# Shaping a minibinder against an isoprenyl transferase

A phenylalanine, set in a target helix beside a glutamine, offers an aromatic face in largely polar surroundings. It belongs to an isoprenyl transferase from Candidatus Saccharibacteria, the target of an 85-residue minibinder. All structures and effects on binding described here come from computation rather than laboratory tests.

Target sequence: MSEKILPVHVGFIVDGNRRWAKAQGLSAQEGHSAGYEKLREIIIDTIDRGVPYVSAYIFSTENWHRSGPEIKHLMDLVVQMLTRDLHIFVEHGIRLRVAGTRVRLSRRVKKAIDEAEAATKDLTHGTAILSFNYGGHQEIIDAVNTLRKTLSAHKKVTAQIFEQFLYTPDVPPCDLIVRTSGEQRLSNFMLWRSAYSELIFVKKSWPDMTKRDITAILNEYAKRSRRFGG

Starting binder: GYYNFDKAQSRYFARFLKEYIADPDNGVPKKARKLIKKVIKAREDGASSKDISKEVDKLKKYTKKHKDNPSNKLMYEILERRFGR

Folding the sequences together gives this model.
């Protein structure tokens, strides 16, 4: 059998739910619900293919400007994922981590996060990282503030030490970032961790993604890795 | 219990530990250095997650007890952030 080069860590910028919904004559909330169902499917499929770490950018620190009902729906979806649907991830052996600030999150959301992380911490098939209330600038700032409390003021900060103060220091660097819906930018996703990531941009909106698309994406990653030795 | 170690996480953490003891500016005390080397060796020898976790726990306990040393304080915080949740 030929050896398949797989990324250790894939990050998804799941874009296009609102645009997809509009094209269907659906509400933004219905678009986000479809996007959530797709997210669960793709996380499991990607891990089952042998990618041990999958991150998804699902709610940014910039999304607080959206309408109250839309924000509430997005909060309800993440709680559903972490509570009602948790058993699906447990059945697949998938550890859940939530990367982001807890500022502005309700007690209900914080409790759901804490309990899901605790319940899945020993699962070993793969790890899904939900970048929720996440911003790359905020991650770096939060790491600086935490490090300041730990490191003496005169000690030199190195990249190796600094990385241990990011939100999920146990998660390896990102090898591949995939963004849907045609935009070709990071939008504040994983600014530190993506320094050497391959970047793949797909025209499809997130709810239209299929397992065949994941196959094509991973094949492209393998092709790039063979070409550049790495 | 013991910590969840997959192959990638274990390799990444062992690499960090090697770099940590190799940098003289970290000022790693003799006992902590020995404990760190035991974690590295357990990983390199292909030890189980359970056995690697035992070595990590020894390092964590020692650095917690000896936080007066800045290197131990830093190592303890790193271990808590990686393995506390």

That phenylalanine is Phe165. Helix 4 of the binder surrounds it with Leu74, Glu77, Ile78 and Arg81, and Arg81 also hydrogen-bonds to the target backbone at Gln164, Phe165 and Leu166. Helix 1 of the binder lies alongside, reaching from the target's Asp170 and Pro173 to its Gln160 and Gln164. Each candidate is compared with the parent sequence, the best design up to that point.

## Candidate 1: Q9V

If Q9V were made, predicted binding would be compromised. Gln9, in binder helix 1, rests against the target's loop residue Asp170. Valine keeps no steady contact, the binder shifts, and its Tyr12 loses a hydrogen bond to target Glu163. A short, nonpolar side chain probably suits this acidic spot less well than a long amide. The parent sequence stays.

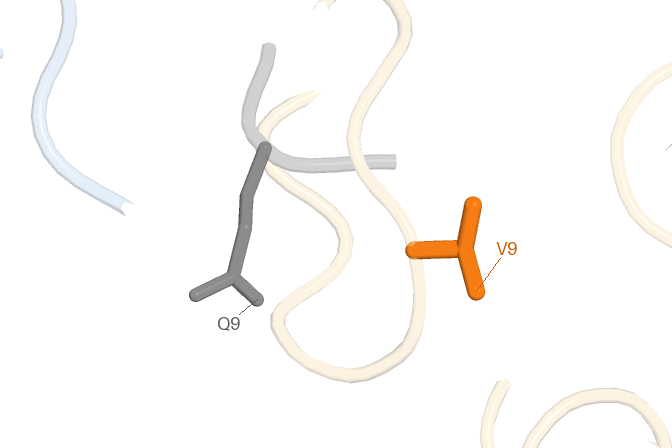
Q9V, with the old binder overlaid on the new pose, the old side chain gray and the new one orange; target residues, blue in these close-ups, are too distant to appear. Throughout, dashed lines are the polar contacts of just the one model drawn; the description keeps to bonds found in a majority of the models.

## Candidate 2: I78L

If I78L is made, the binder is predicted to bind worse. Both isomers, in helix 4, touch the target's Gln164 and Phe165. However, binder Leu74 loses target Ile161 and Phe165, and binder Glu77 also loses Phe165. Leucine's different branching seems to unsettle its neighbors, and new contacts from binder Asn4 and Gln9 do not compensate. Ile78 is retained.

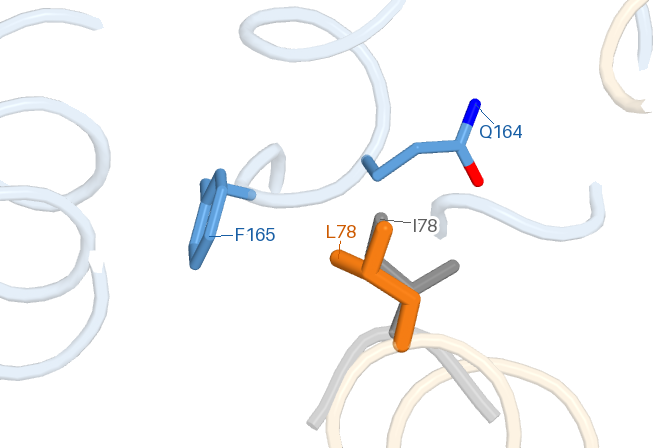
I78L beside target Gln164 and Phe165.

## Candidate 3: E19Q

If E19Q is introduced, the computed verdict is essentially no change. Glu19 in binder helix 1 only grazes target Gln160. Glutamine settles against it more fully, while the bond from binder Tyr12 to target Glu163 disappears. The negative charge appears to matter little here, and the parent sequence is kept.

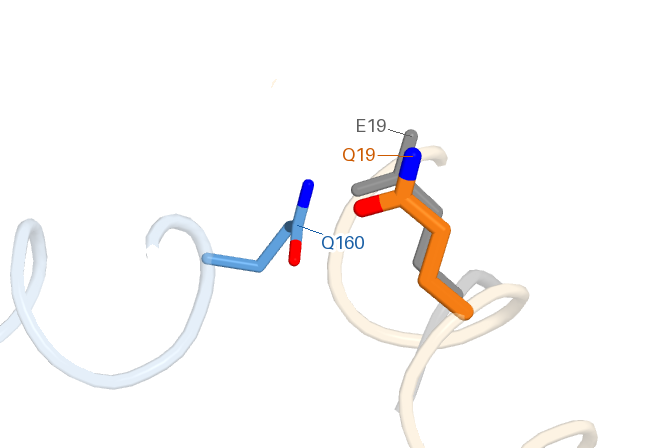
E19Q beside target Gln160.

## Candidate 4: F16S

By the model's reckoning, the F16S variant is a far weaker binder than the parent sequence. The ring of Phe16, in binder helix 1, lies across the target's Gln160 and Gln164. With serine, no reliable bound arrangement emerges, so new contacts cannot be read. Removing the ring plausibly leaves a gap that a small hydroxyl cannot fill. The mutation is discarded.

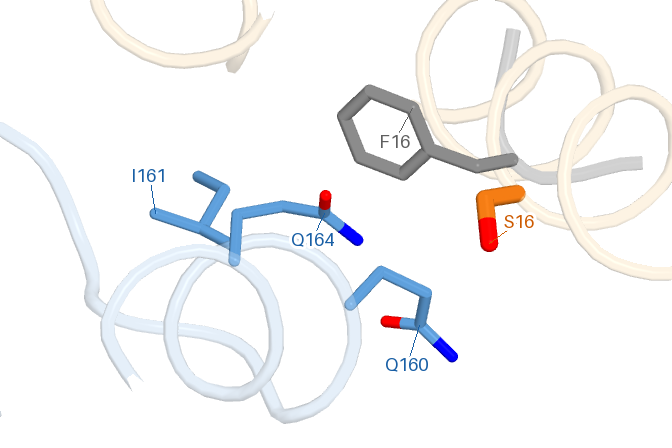
F16S with target Gln160, Ile161 and Gln164.

## Candidate 5: F16L

If F16L were made, modelled binding would be impaired, though less than with serine. Leucine still touches target Gln160 and Gln164, while binder Asn26 now bonds to target Lys155 through its backbone instead of its side chain. Hydrophobic bulk seems to preserve the pose, but leucine probably covers the glutamines less well than a flat ring. Phe16 remains.

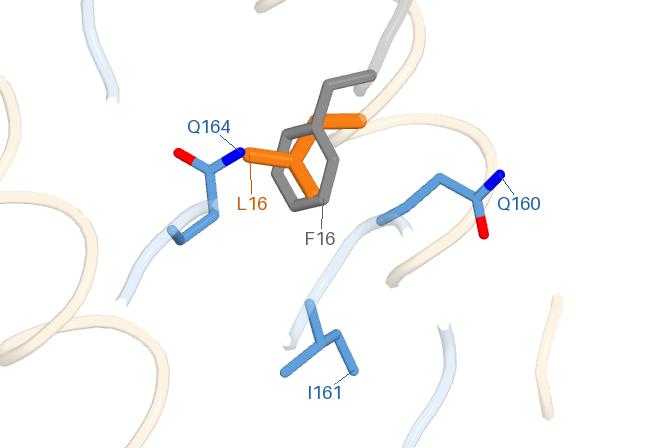
F16L with target Gln160, Ile161 and Gln164.

## Candidate 6: D6K

If D6K is made, the binder is expected to bind worse. Asp6, in the binder's N-terminal loop, nestles against Tyr53 on a target strand and hydrogen-bonds to it. Lysine finds no lasting partner, the pose moves, and binder Tyr12 loses its bond to target Glu163. A carboxylate readily accepts a bond from a tyrosine hydroxyl, which lysine's charged amine cannot do. Asp6 is kept.

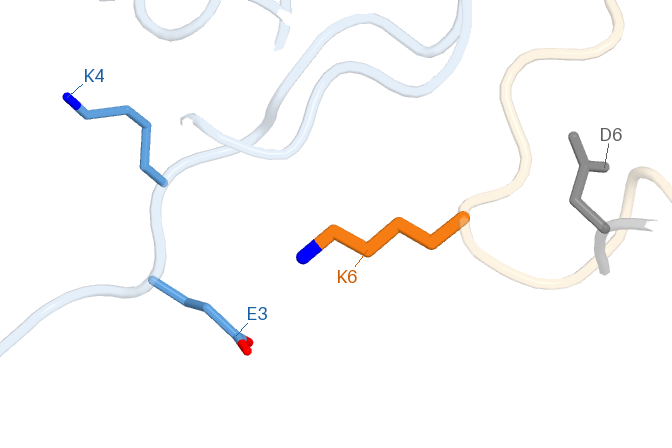
D6K near target Glu3 and Lys4, with the old binder overlaid on the new pose.

## Candidate 7: F16I

If F16I is introduced, the computed verdict is impairment. Like leucine, isoleucine maintains contact with target Gln160 and Gln164, and binder Asn26 loses its hydrogen bond to target Lys155. Neither aliphatic isomer matches phenylalanine, which suggests that the ring's size or flatness matters beyond hydrophobicity alone. The parent sequence stands.

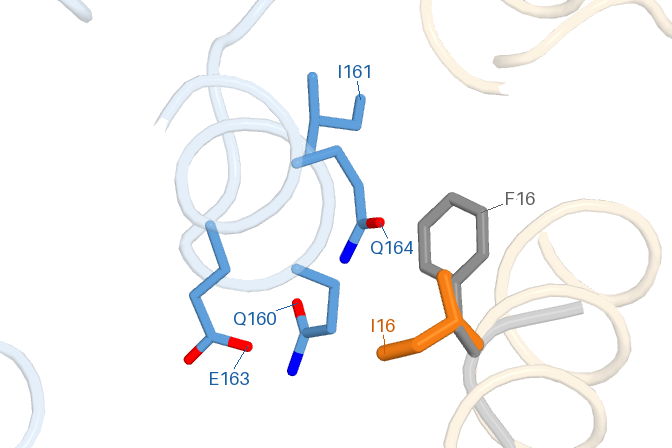
F16I with target Gln160, Ile161, Glu163 and Gln164.

## Candidate 8: D23Q, E77P and R85K

By the model's reckoning, the variant combining D23Q, E77P and R85K is a weaker binder than the parent sequence. Binder loop position 23 only skims the target near Thr158, before and after. In helix 4, Glu77 touches target Thr150 and Phe165, whereas proline keeps only Thr150. At the binder's C-terminus, lysine fails to reproduce the salt bridge from Arg85 to target Glu117.

Proline is a reasonable suspect because it disrupts helical hydrogen bonding, but this candidate cannot separate the three mutations. None is carried forward.

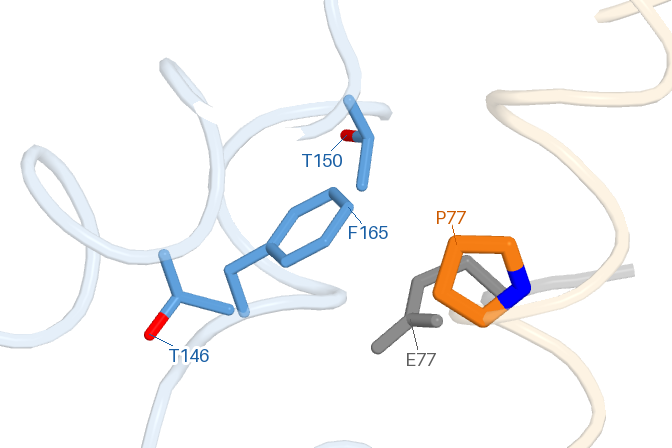
E77P with target Thr146, Thr150 and Phe165.

## Candidate 9: R85V

If R85V were made, predicted binding would be about the same. The binder's last residue gives up its salt bridge to target Glu117, and valine merely brushes Arg95, Glu117 and Lys121 of the target. The bond from binder Tyr12 to target Glu163 also lapses. An exposed ion pair on a flexible terminus competes with water, which may explain its small value. Arg85 stays.

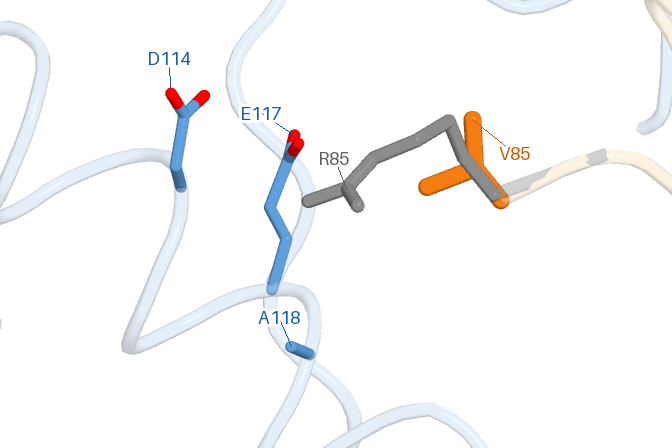
R85V near target Asp114, Glu117 and Ala118.

## Candidate 10: R85K

If R85K is made alone, the binder is predicted to bind about equally well. Lysine keeps the charge but trades the salt bridge for glancing contact with target Glu117 and Lys121, while binder Gln9 gains a hydrogen bond to target Asp170. This points toward D23Q, E77P or the combination as the difficulty in candidate 8. The parent sequence is unchanged.

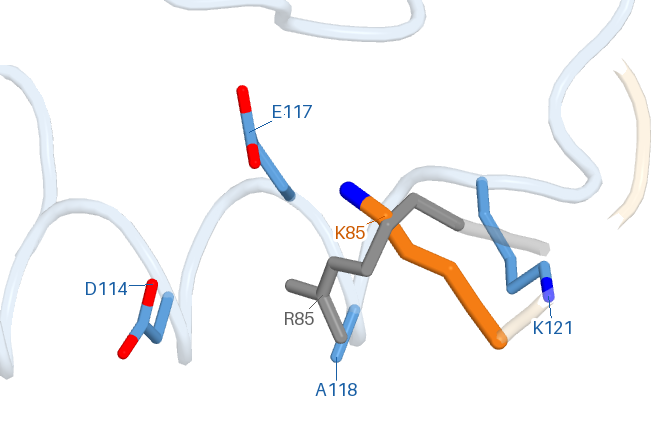
R85K near target Asp114, Glu117, Ala118 and Lys121.

## Candidate 11: E77T

If E77T is introduced, the computed verdict is improvement. Threonine, in binder helix 4, touches the same target residues as glutamate, Thr150 and Phe165. The contacts alone do not explain the gain, but a compact, neutral side chain may sit beside an aromatic ring more comfortably than a carboxylate that needs water. Binder Tyr12 again loses its bond to target Glu163, so that bond appears dispensable. E77T enters the parent sequence.

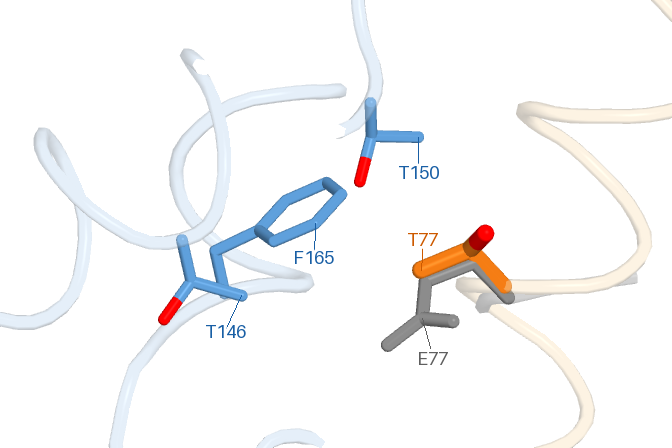
E77T with target Thr146, Thr150 and Phe165.

## Candidate 12: N4E, D25Y and R81Y

By the model's reckoning, the variant with N4E, D25Y and R81Y is a far weaker binder than the parent sequence. No dependable pose is found. In the parent, the binder's loop residues make only light contact, Asn4 near target Leu123 and Thr124, and Asp25 with target Lys155. Arg81, in helix 4, lies against target Phe165 and hydrogen-bonds to the backbone of Gln164, Phe165 and Leu166.

Tyrosine cannot reproduce that fan of hydrogen-bond donors, making R81Y the likeliest cause, although it is not tested alone. All three mutations are dropped.

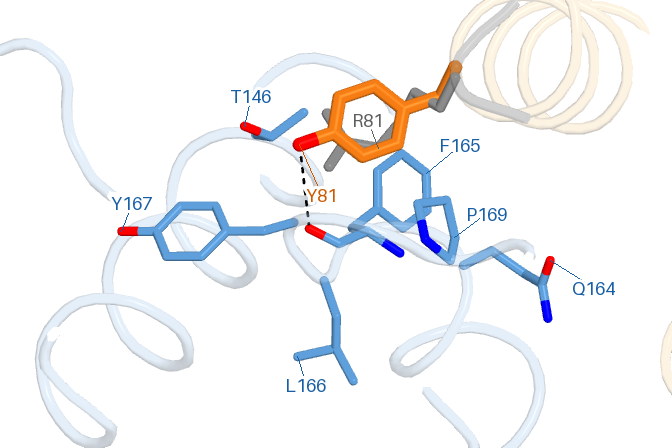
R81Y with target Thr146, Gln164, Phe165, Leu166, Tyr167 and Pro169.

## Candidate 13: K7E

If K7E were made, predicted binding would be improved. Neither lysine nor glutamate at this position in binder helix 1 touches the target steadily. Elsewhere, binder Tyr12 regains its bond to target Glu163 and meets Asp170, binder Asn4 meets target Thr124, and binder Phe16 loses target Ile161. The effect is presumably indirect, perhaps because negative charge stabilizes the start of a helix. K7E joins E77T in the parent sequence.

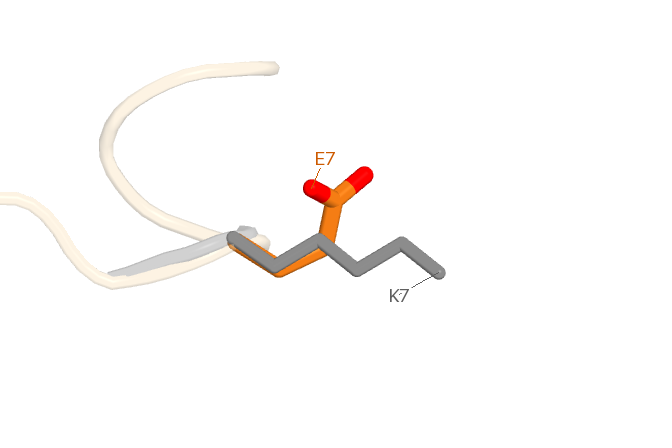
K7E, with no target residue near enough to be drawn.

## Candidate 14: R43Q, V56I and R82A

If R43Q, V56I and R82A are made together, the binder is predicted to bind better. Positions 43 and 56, in binder helices 2 and 3, make no steady target contact before or after. Arg82 in helix 4 hydrogen-bonds to target Gln164 and the backbone of Pro169, and touches Pro169 and Asp170. Alanine only grazes the latter two. Meanwhile, binder Tyr3 takes up contact and a hydrogen bond with target Asp170, as binder Tyr12 leaves it.

The smaller side chain may make room for Tyr3, or the other mutations may help the fold, so none can take individual credit. All three pass into the parent sequence.

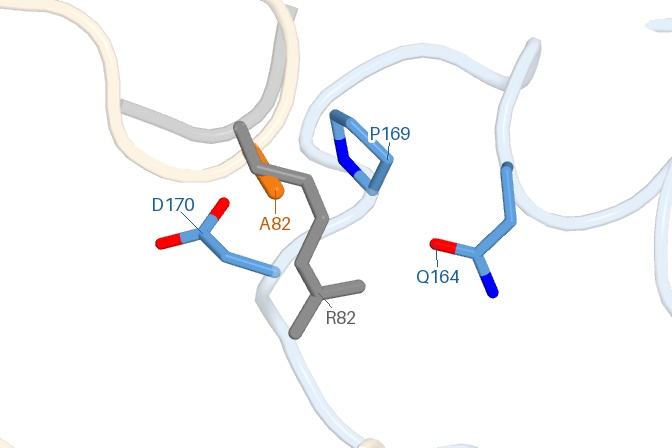
R82A with target Gln164, Pro169 and Asp170.

## Candidate 15: R85W

If R85W is introduced, the computed verdict is impairment. In the current parent, the binder's terminal Arg85 lies against target Lys121, despite their like charges. Tryptophan removes that pairing but makes no steady contact of its own. Binder Tyr3 loses target Asp170, which bonds to binder Gln9 instead, and binder Ala8 loses target Val8. Since valine and lysine are tolerated in an earlier parent, the indole's bulk may be the problem. Arg85 is retained.

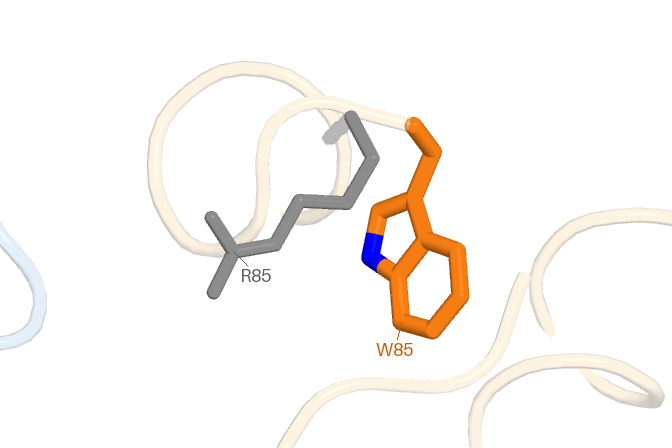
R85W, with the old binder overlaid on the new pose and no target residue near enough to be drawn.

## Candidate 16: E19D

By the model's reckoning, the E19D variant is about as good a binder as the parent sequence. The shorter acid in helix 1 still reaches target Gln160, and binder Arg85 gains a salt bridge to target Asp122 without evident benefit. Together with E19Q, this suggests some freedom in length and charge among polar residues here. Glu19 stays.

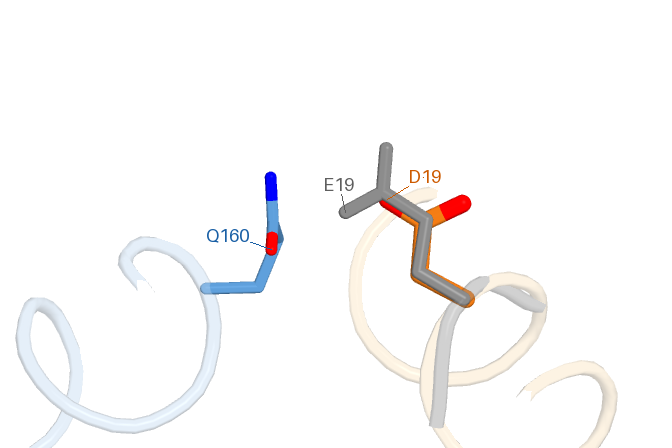
E19D beside target Gln160.

## Candidate 17: F16Q

If F16Q were made, predicted binding would be severely compromised. In place of the ring's broad contact, glutamine hydrogen-bonds to target Gln164 and, through its backbone, to Gln160. Binder Tyr3 loses target Asp170 to binder Gln9 and Tyr12, and binder Ala8 loses target Val8. Although the target residues facing position 16 are polar, covering them seems to be worth more than hydrogen-bonding to them. Phe16 is kept.

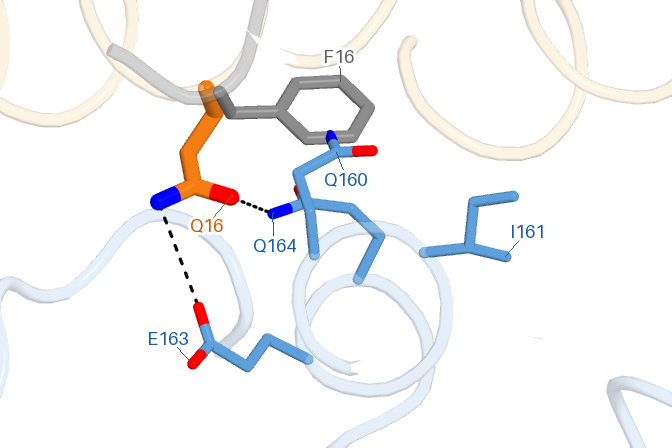
F16Q with target Gln160, Ile161, Glu163 and Gln164.

## The resulting design

The best design is candidate 14, carrying K7E, R43Q, V56I, E77T and R82A. It is predicted to bind far better than the starting binder, with a confidently modelled interface.

Final binder: GYYNFDEAQSRYFARFLKEYIADPDNGVPKKARKLIKKVIKAQEDGASSKDISKEIDKLKKYTKKHKDNPSNKLMYTILERAFGR

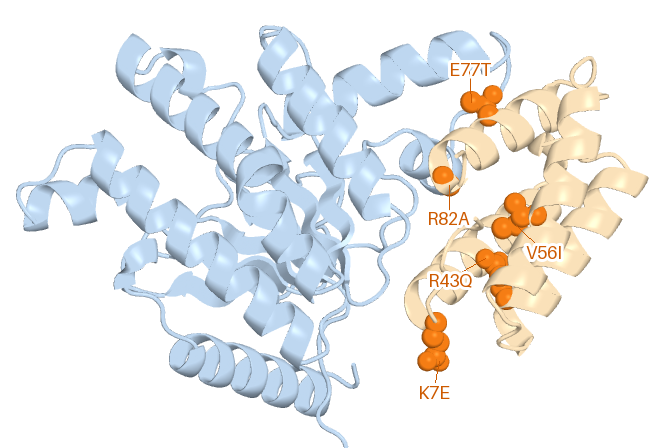
The final complex, with the target pale blue, the binder pale orange and the side chains that differ from the start as orange spheres.

## What this target wants from a binder

The predictions favor a close-fitting cover for the target helix that holds Gln160, Ile161, Gln164 and Phe165. Binder position 16 does best with phenylalanine: aliphatic replacements fall short, and polar ones fare much worse. Around target Phe165, the favored binder residues are isoleucine over leucine at 78 and threonine over glutamate at 77, alongside the untested Leu74. Binder Arg81, with its bonds to the target backbone, looks worth preserving, though the evidence comes from a combined change.

Toward the binder's N-terminus, the predictions favor Asp6 as a partner for target Tyr53, glutamine over valine at 9, and glutamate over lysine at 7. Alanine at binder position 82 is supported only together with Gln43 and Ile56, a combination in which binder Tyr3 reaches target Asp170.

Binder positions 19 and 85 allow some variation. The changes to avoid, according to the predictions, are loss of the ring at 16, lysine at 6, tryptophan at 85 and, less certainly, proline at 77 or tyrosine at 81.